Scientist: The target is a copper chaperone from Chlorobiaceae.

Target sequence: MKKEIKVGGMHCPSCEILVSEALEALDGVQKAQASHQCGVVEVEYDPAKIDDEVMKRAIEGEGYTVAG

Starting minibinder sequence: SNELERWVEEFLRALRNPDGVEGEGVRALDAIRSFFRRNPKDERVRELAMNALIEGHIMLARAAKRESGEERERIMRVAKMIADLQMEVENN

Computed backbone of the complex, before any changes:
């Protein structure tokens, strides 16, 4: 299942890496691709293993905000 | 050049020790910034600086997770300086 998450505070190339790695470390996330220019991360995940709140908390744990 | 490579080495070495982040780390970061500003269109300078900045930011973000309070704040302040310079390099 694919989802686009809006991420605030992601303003640099290394920010993309940090967000993508945090999401890919979660059990149930297969791939994460962040774009600092678009302010979003596209996540491919298994909804039977992980839900939106877990992914949100992982992004917020890196120091970013999740909108919408 | 050889000068930028030396500052990059010093920068990354300093960031490996929390005690060196705000001192030696910031001094080396300022030197990298100055060198970039003197050579903003040189593709090798841009590549070396950006690679160092990306690595340094990731190092500090991971280190901040192991710290709390004032120490975490000091680390994150330098991490923001690194992120800001990445933006400067990208936008020039």
């Amino acid at each position: 299942m694919k989802k686009e998450i809006k991420v605030g505070g992601m303003h640099c190339p290394s920010c993309e890496i940090l967000v993508s790695e945090a999401l890919e470390a979660l059990d149930g996330v297969q791939k994460a691709q962040a774009s600092h220019q678009c302010g979003v991360v596209e996540v491919e995940y298994d909804p039977a293993k992980i839900d939106d709140e877990v992914m949100k908390r992982a992004i917020e744990g890196e120091g970013y905000t999740v909108a919408g | 050049s050889n000068e930028l490579e030396r500052w990059v080495e010093e920068f990354l070495r300093a960031l490996r020790n929390p005690d060196g982040v705000e001192g030696e780390g910031v001094r080396a970061l300022d030197a990298i910034r100055s060198f970039f500003r003197r050579n903003p269109k040189d593709e090798r300078v841009r590549e070396l600086a950006m690679n160092a900045l990306i690595e340094g930011h990731i190092m500090l973000a991971r280190a901040a997770k192991r710290e709390s309070g004032e120490e975490r704040e000091r680390i994150m302040r330098v991490a923001k300086m690194i992120a800001d310079l990445q933006m400067e390099v990208e936008n020039n």

Every structure here, and every gain, loss or lack of change in binding, is a computational estimate rather than a measurement.

What does A83F, in the binder's fourth helix, do?

Colleague: The mutant is predicted to bind worse. Ala83 rests against the target's Cys12, and with phenylalanine there the binder cannot be placed with confidence. A rigid aromatic ring may be too bulky for that spot. The starting design remains the template, the design each new mutant is made from and compared with.

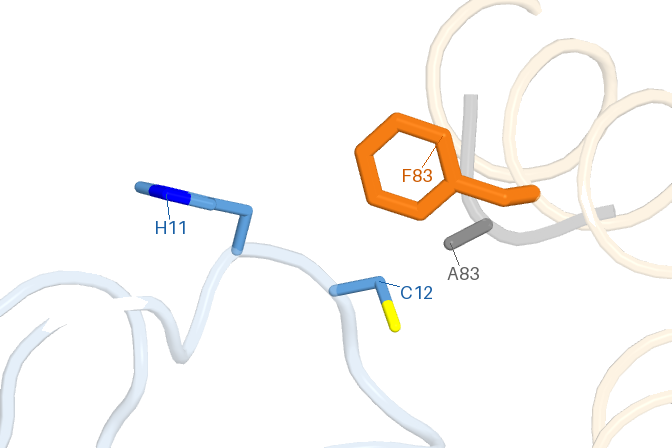
A83F is shown near the target's His11 and Cys12, with the old side chain gray, the new one orange and target residues blue. Dashes in these pictures mark polar contacts in a single prediction; some don't hold up in repeat predictions, and the text doesn't count them.

Scientist: And I58W, in the third helix?

Colleague: Predicted binding is much weaker. Ile58 makes a hydrophobic contact with Ile17 on a target helix, while the mutant has no reliable docked arrangement. The large indole probably fits poorly between the two helices, so isoleucine stays.

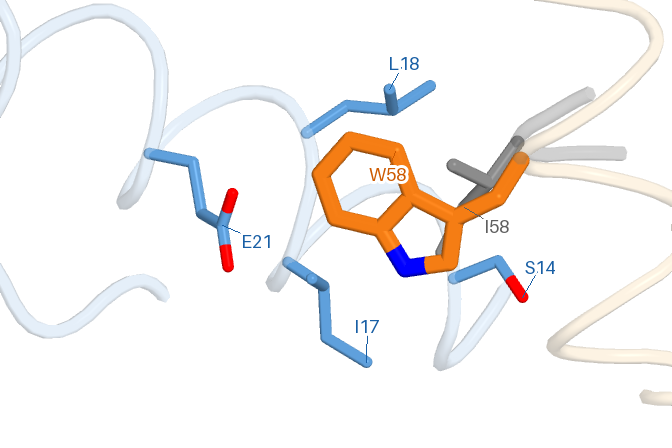
I58W is shown with the target's Ser14, Ile17, Leu18 and Glu21.

Scientist: What about E90Y, near the end of the fourth helix?

Colleague: The predicted effect is negative, and the substitution is dropped. Glu90 hydrogen-bonds to His36 and Gln37 in a target loop. Where the tyrosine would sit is uncertain, but a bulky neutral ring seems a poor replacement for that carboxylate.

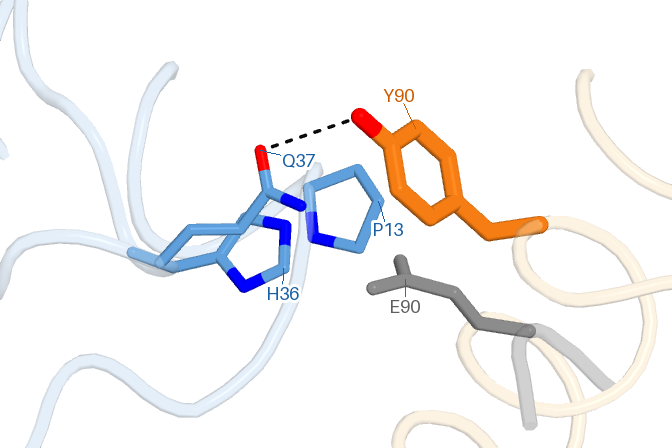
E90Y is shown with the target's Pro13, His36 and Gln37.

Scientist: How does Q86Y, one turn earlier, fare?

Colleague: It is predicted to diminish binding. Gln86 lies against the target's Cys12 and Pro13 and hydrogen-bonds to both the backbone and side chain of its Ser14. The mutant gives no dependable complex to inspect. An amide can donate and accept hydrogen bonds within a small space, an arrangement tyrosine presumably cannot copy, so we keep glutamine.

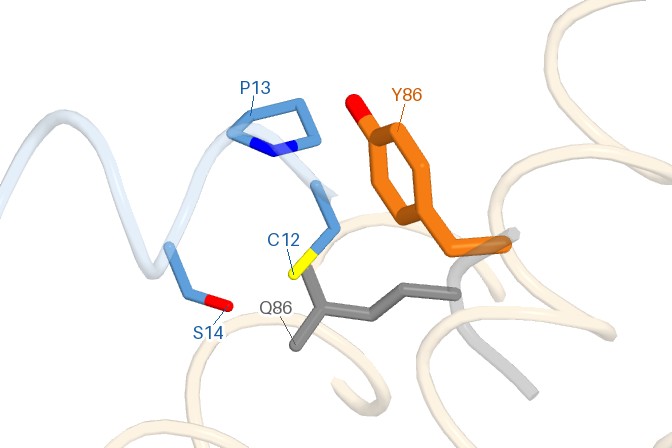
Q86Y is shown with the target's Cys12, Pro13 and Ser14.

Scientist: Suppose I58R in the third helix is combined with M87E in the fourth?

Colleague: Together they are predicted to destabilize the complex, and neither is kept. Ile58 touches the target's Ile17 and Met87 its His11, but the mutant's contacts cannot be assigned reliably. Putting charges at two nonpolar positions may be costly, though the pair doesn't reveal how much each contributes.

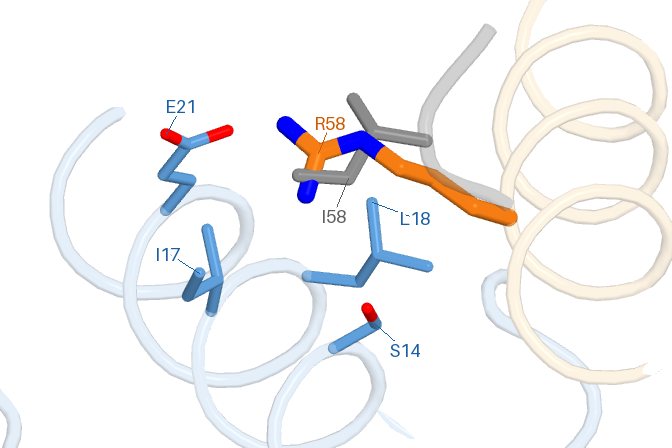
I58R is shown with the target's Ser14, Ile17, Leu18 and Glu21.

Scientist: What happens with I58L and E90L together?

Colleague: Predicted binding is about the same. Leu58 keeps the contact with the target's Ile17 and also reaches its Ser14 and Leu18. Leu90 gives up the hydrogen bonds to the target's His36 and Gln37 and leans on its Pro13 instead. New nonpolar contacts may offset lost polar ones, or each substitution may matter little. The template is unchanged.

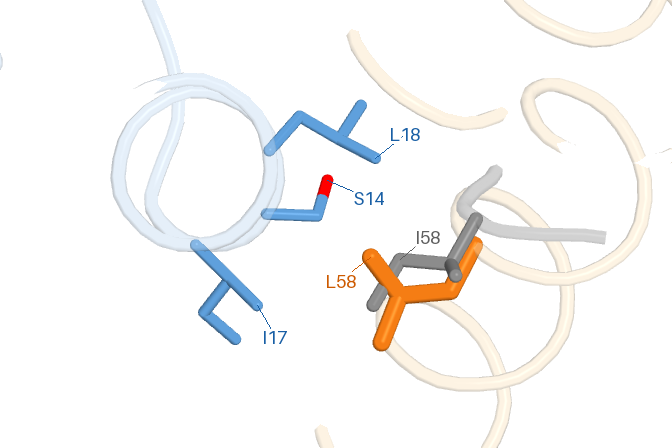
I58L is shown with the target's Ser14, Ile17 and Leu18.

Scientist: And I54M, in the third helix?

Colleague: The predicted effect is neutral. Methionine covers the target's Pro13 and Ser14 just as isoleucine does, and the binder's Ile58 picks up a contact with that serine. Either hydrophobic side chain appears to serve, and the template retains Ile54.

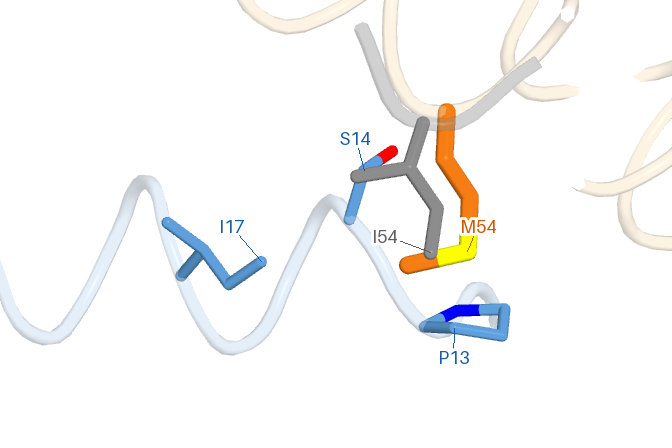
I54M is shown with the target's Pro13, Ser14 and Ile17.

Scientist: What does A61H, farther along that helix, do?

Colleague: This mutant is predicted to bind better. Ala61 touches only the target's Leu18. Histidine preserves that contact and adds hydrogen bonds to the backbone and side chain of the target's Glu62. Elsewhere, the binder's Ile54 loses touch with the target's Pro13, and His57 with the target's Leu18, but the new bonds apparently outweigh this. The mutant becomes the template.

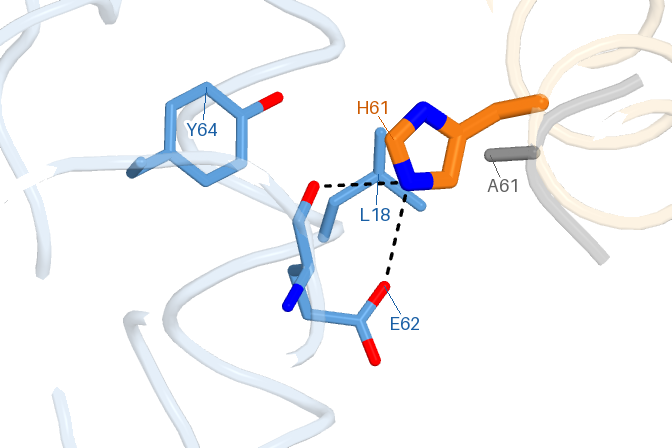
A61H is shown with the target's Leu18, Glu62 and Tyr64.

Scientist: How about E71A, early in the fourth helix?

Colleague: It is predicted to leave binding essentially unchanged. Neither glutamate nor alanine makes a lasting contact with the target from there, which fits the lack of effect. It isn't carried forward.

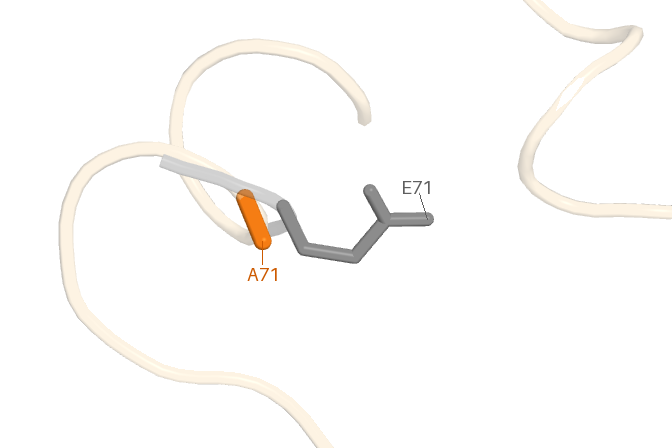
E71A is shown with no target residue near enough to be drawn.

Scientist: What about R13E in the first helix with R62F in the third?

Colleague: Predicted binding is stronger. The binder's Arg62 forms a salt bridge with the target's Glu21, whereas Phe62 settles against the target's Leu18. The binder's His61 also gains close contact with the target's Glu62. Binder position 13 has no persistent partner on the target before or after. Covering the hydrophobic leucine is a plausible explanation, but the substitutions aren't separated, and both change the binder's net charge. Both enter the template.

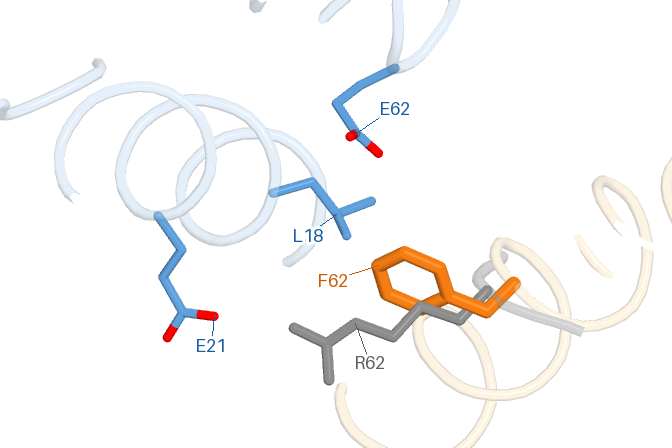
R62F is shown with the target's Leu18, Glu21 and Glu62.

Scientist: And H57W, in the middle of the third helix?

Colleague: That is predicted to diminish binding sharply. His57 touches the target's Ser14 and hydrogen-bonds to it. Tryptophan still touches the serine and reaches the target's Leu18, but the hydrogen bond disappears. Nearby, the binder's Ile54 loses the target's Ser14, and Ile58 loses a contact it has in this template with the target's Leu18. The indole may be displacing its neighbors, so His57 stays.

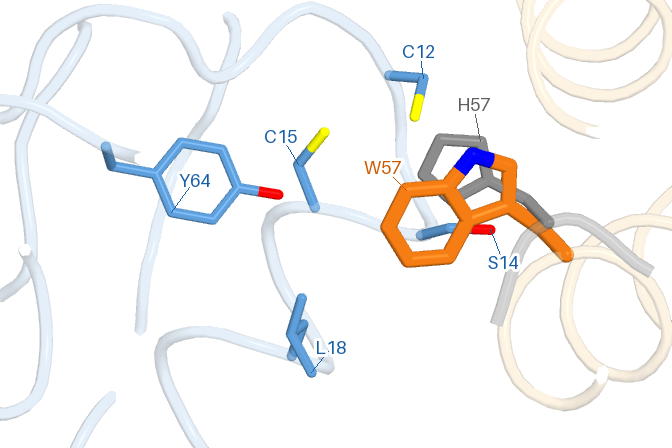
H57W is shown with the target's Cys12, Ser14, Cys15, Leu18 and Tyr64.

Scientist: What comes of pairing H61N with E90Y?

Colleague: The mutant is predicted to bind far worse and is set aside. In the template, His61 contacts the target's Leu18 and hydrogen-bonds to its Glu62, while Glu90 bonds to its His36 and Gln37. No trustworthy placement emerges for the mutant, perhaps because both ends of the interface are disturbed. E90Y alone is unfavorable in the starting design, so the asparagine's share is unknown.

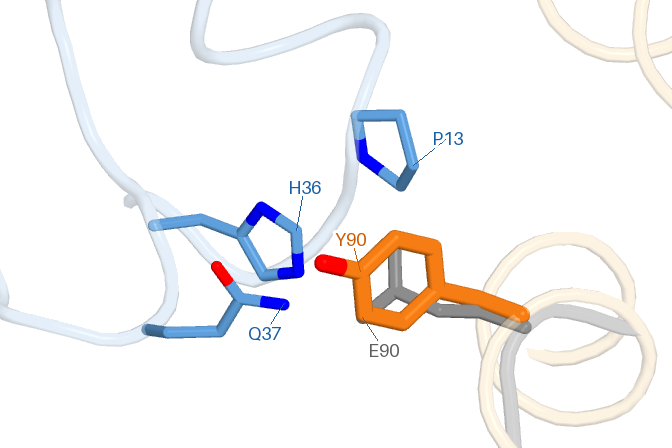
E90Y is shown with the target's Pro13, His36 and Gln37, with the mutant laid onto the earlier design's pose.

Scientist: What does E90N do by itself?

Colleague: The predicted effect is strongly negative. Glutamate's hydrogen bonds to the target's His36 and Gln37 are lost, and the shorter asparagine only grazes those residues and the target's Pro13. Leucine also loses these bonds, with no net cost alongside I58L, but it makes a steady contact with the proline. My inference is that asparagine offers neither the reach for bonding nor a nonpolar alternative. Glu90 is retained.

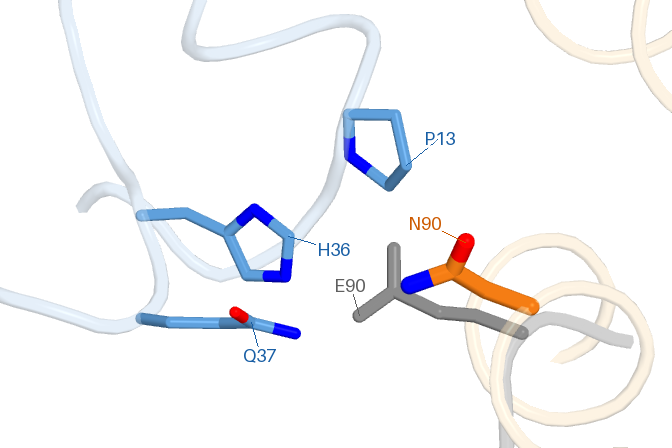
E90N is shown with the target's Pro13, His36 and Gln37.

Scientist: And H61Y, back in the third helix?

Colleague: It is predicted to destabilize the complex greatly. Histidine fits against the target's Leu18 and Glu62 and hydrogen-bonds to the latter, whereas the mutant's binding mode is unresolved. Tyrosine can donate a hydrogen bond too, but its hydroxyl lies farther out, which may spoil the geometry. The template keeps His61.

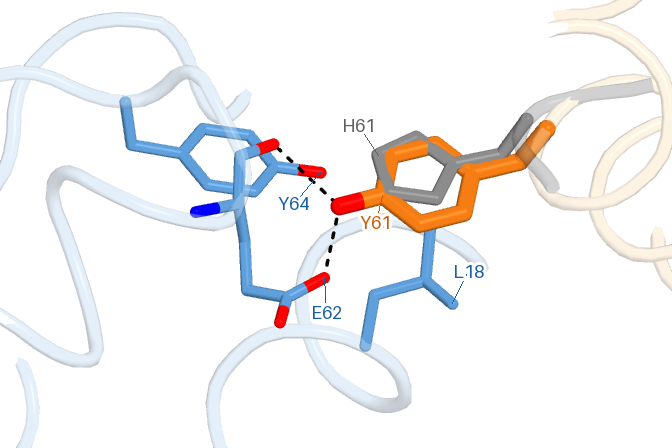
H61Y is shown with the target's Leu18, Glu62 and Tyr64.

Scientist: How do A49I and H57Y, both in the third helix, fare together?

Colleague: The mutant is predicted to bind about as well as the template, which stays as it is. Binder position 49 makes no stable target contact with either side chain. Tyr57 loses histidine's hydrogen bond to the target's Ser14 but still touches it, and adds contacts with the target's Cys12 and Leu18. The binder's Ile54 comes away from the serine. Unlike with tryptophan, Ile58 keeps its contacts, so the added packing may make up for the missing bond, although a contribution from A49I can't be excluded.

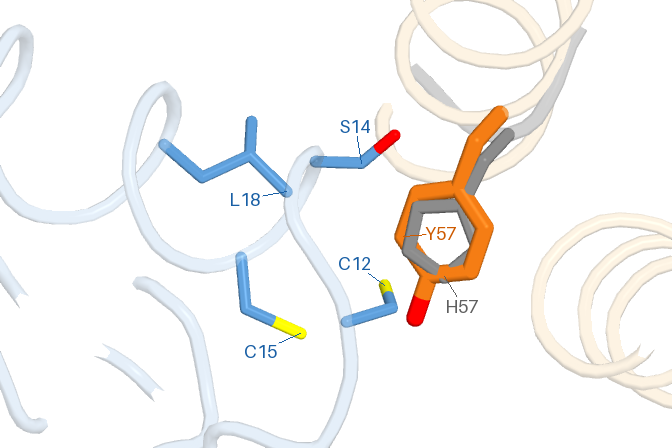
H57Y is shown with the target's Cys12, Ser14, Cys15 and Leu18.

Scientist: What about A83I, in the fourth helix?

Colleague: It is predicted to boost binding, and it joins the template. Isoleucine meets the target's Cys12, as alanine does. The binder's Glu90 gains a contact with the target's Pro13, while Met87 loses one with the target's Cys12. Those contacts alone don't clearly explain the gain. Isoleucine may fill the space beside the cysteine more fully than alanine without the bulk of phenylalanine, though A83F is judged on a different template.

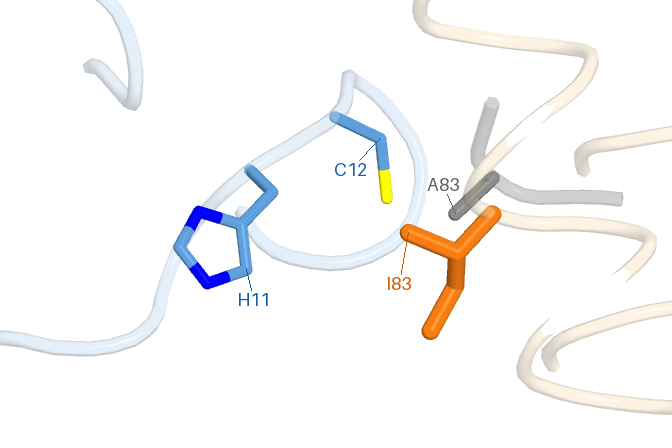
A83I is shown with the target's His11 and Cys12.

Scientist: Which design comes out best overall?

Colleague: The one carrying R13E, A61H, R62F and A83I. It is predicted to bind far better than the starting design, and its interface is modelled with confidence.

Final sequence: SNELERWVEEFLEALRNPDGVEGEGVRALDAIRSFFRRNPKDERVRELAMNALIEGHIMLHFAAKRESGEERERIMRVAKMIIDLQMEVENN

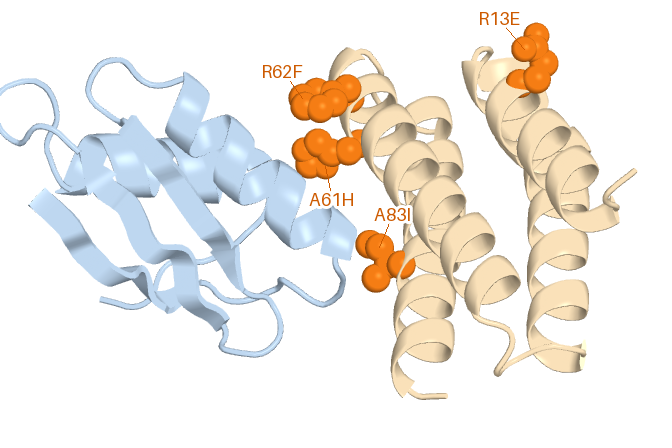
The whole final complex is shown with the target pale blue, the binder pale orange and the side chains that differ from the start as orange spheres.

Scientist: So what does this target want from a binder?

Colleague: The predictions favor two helices that cover the target from His11 to Leu18, with polar contacts on either side. On the binder's third helix, Met50 and Ile54 lie over the target's Pro13, Ile58 meets its Ile17 and Leu18, and Phe62 adds cover on that leucine. Medium-sized hydrophobic side chains suit binder positions 54 and 58, with methionine tolerated at the first and leucine, alongside E90L, at the second. Phe62 is favored as part of a pair with R13E. On the fourth helix, isoleucine is preferred at position 83, beside the target's Cys12, and Met87 covers the target's His11.

Among the binder's polar residues, the predictions favor His61, which hydrogen-bonds to the target's Glu62 while Lys65 forms a salt bridge with the same glutamate. They also favor Gln86 for its bonds to the target's Ser14, and Glu90 for its reach to the target's His36. His57 bonds to that serine too, though tyrosine is tolerated in its place alongside A49I.

They argue against oversized aromatics within the binder's contact face: tryptophan at 57 or 58, phenylalanine at 83, and tyrosine at 61, 86 or 90. They also disfavor putting charges at 58 and 87 together, or shortening Glu90 to asparagine. Larger side chains seem to help where an interface alanine leaves room, provided the replacement suits the size and chemistry of the target surface opposite it.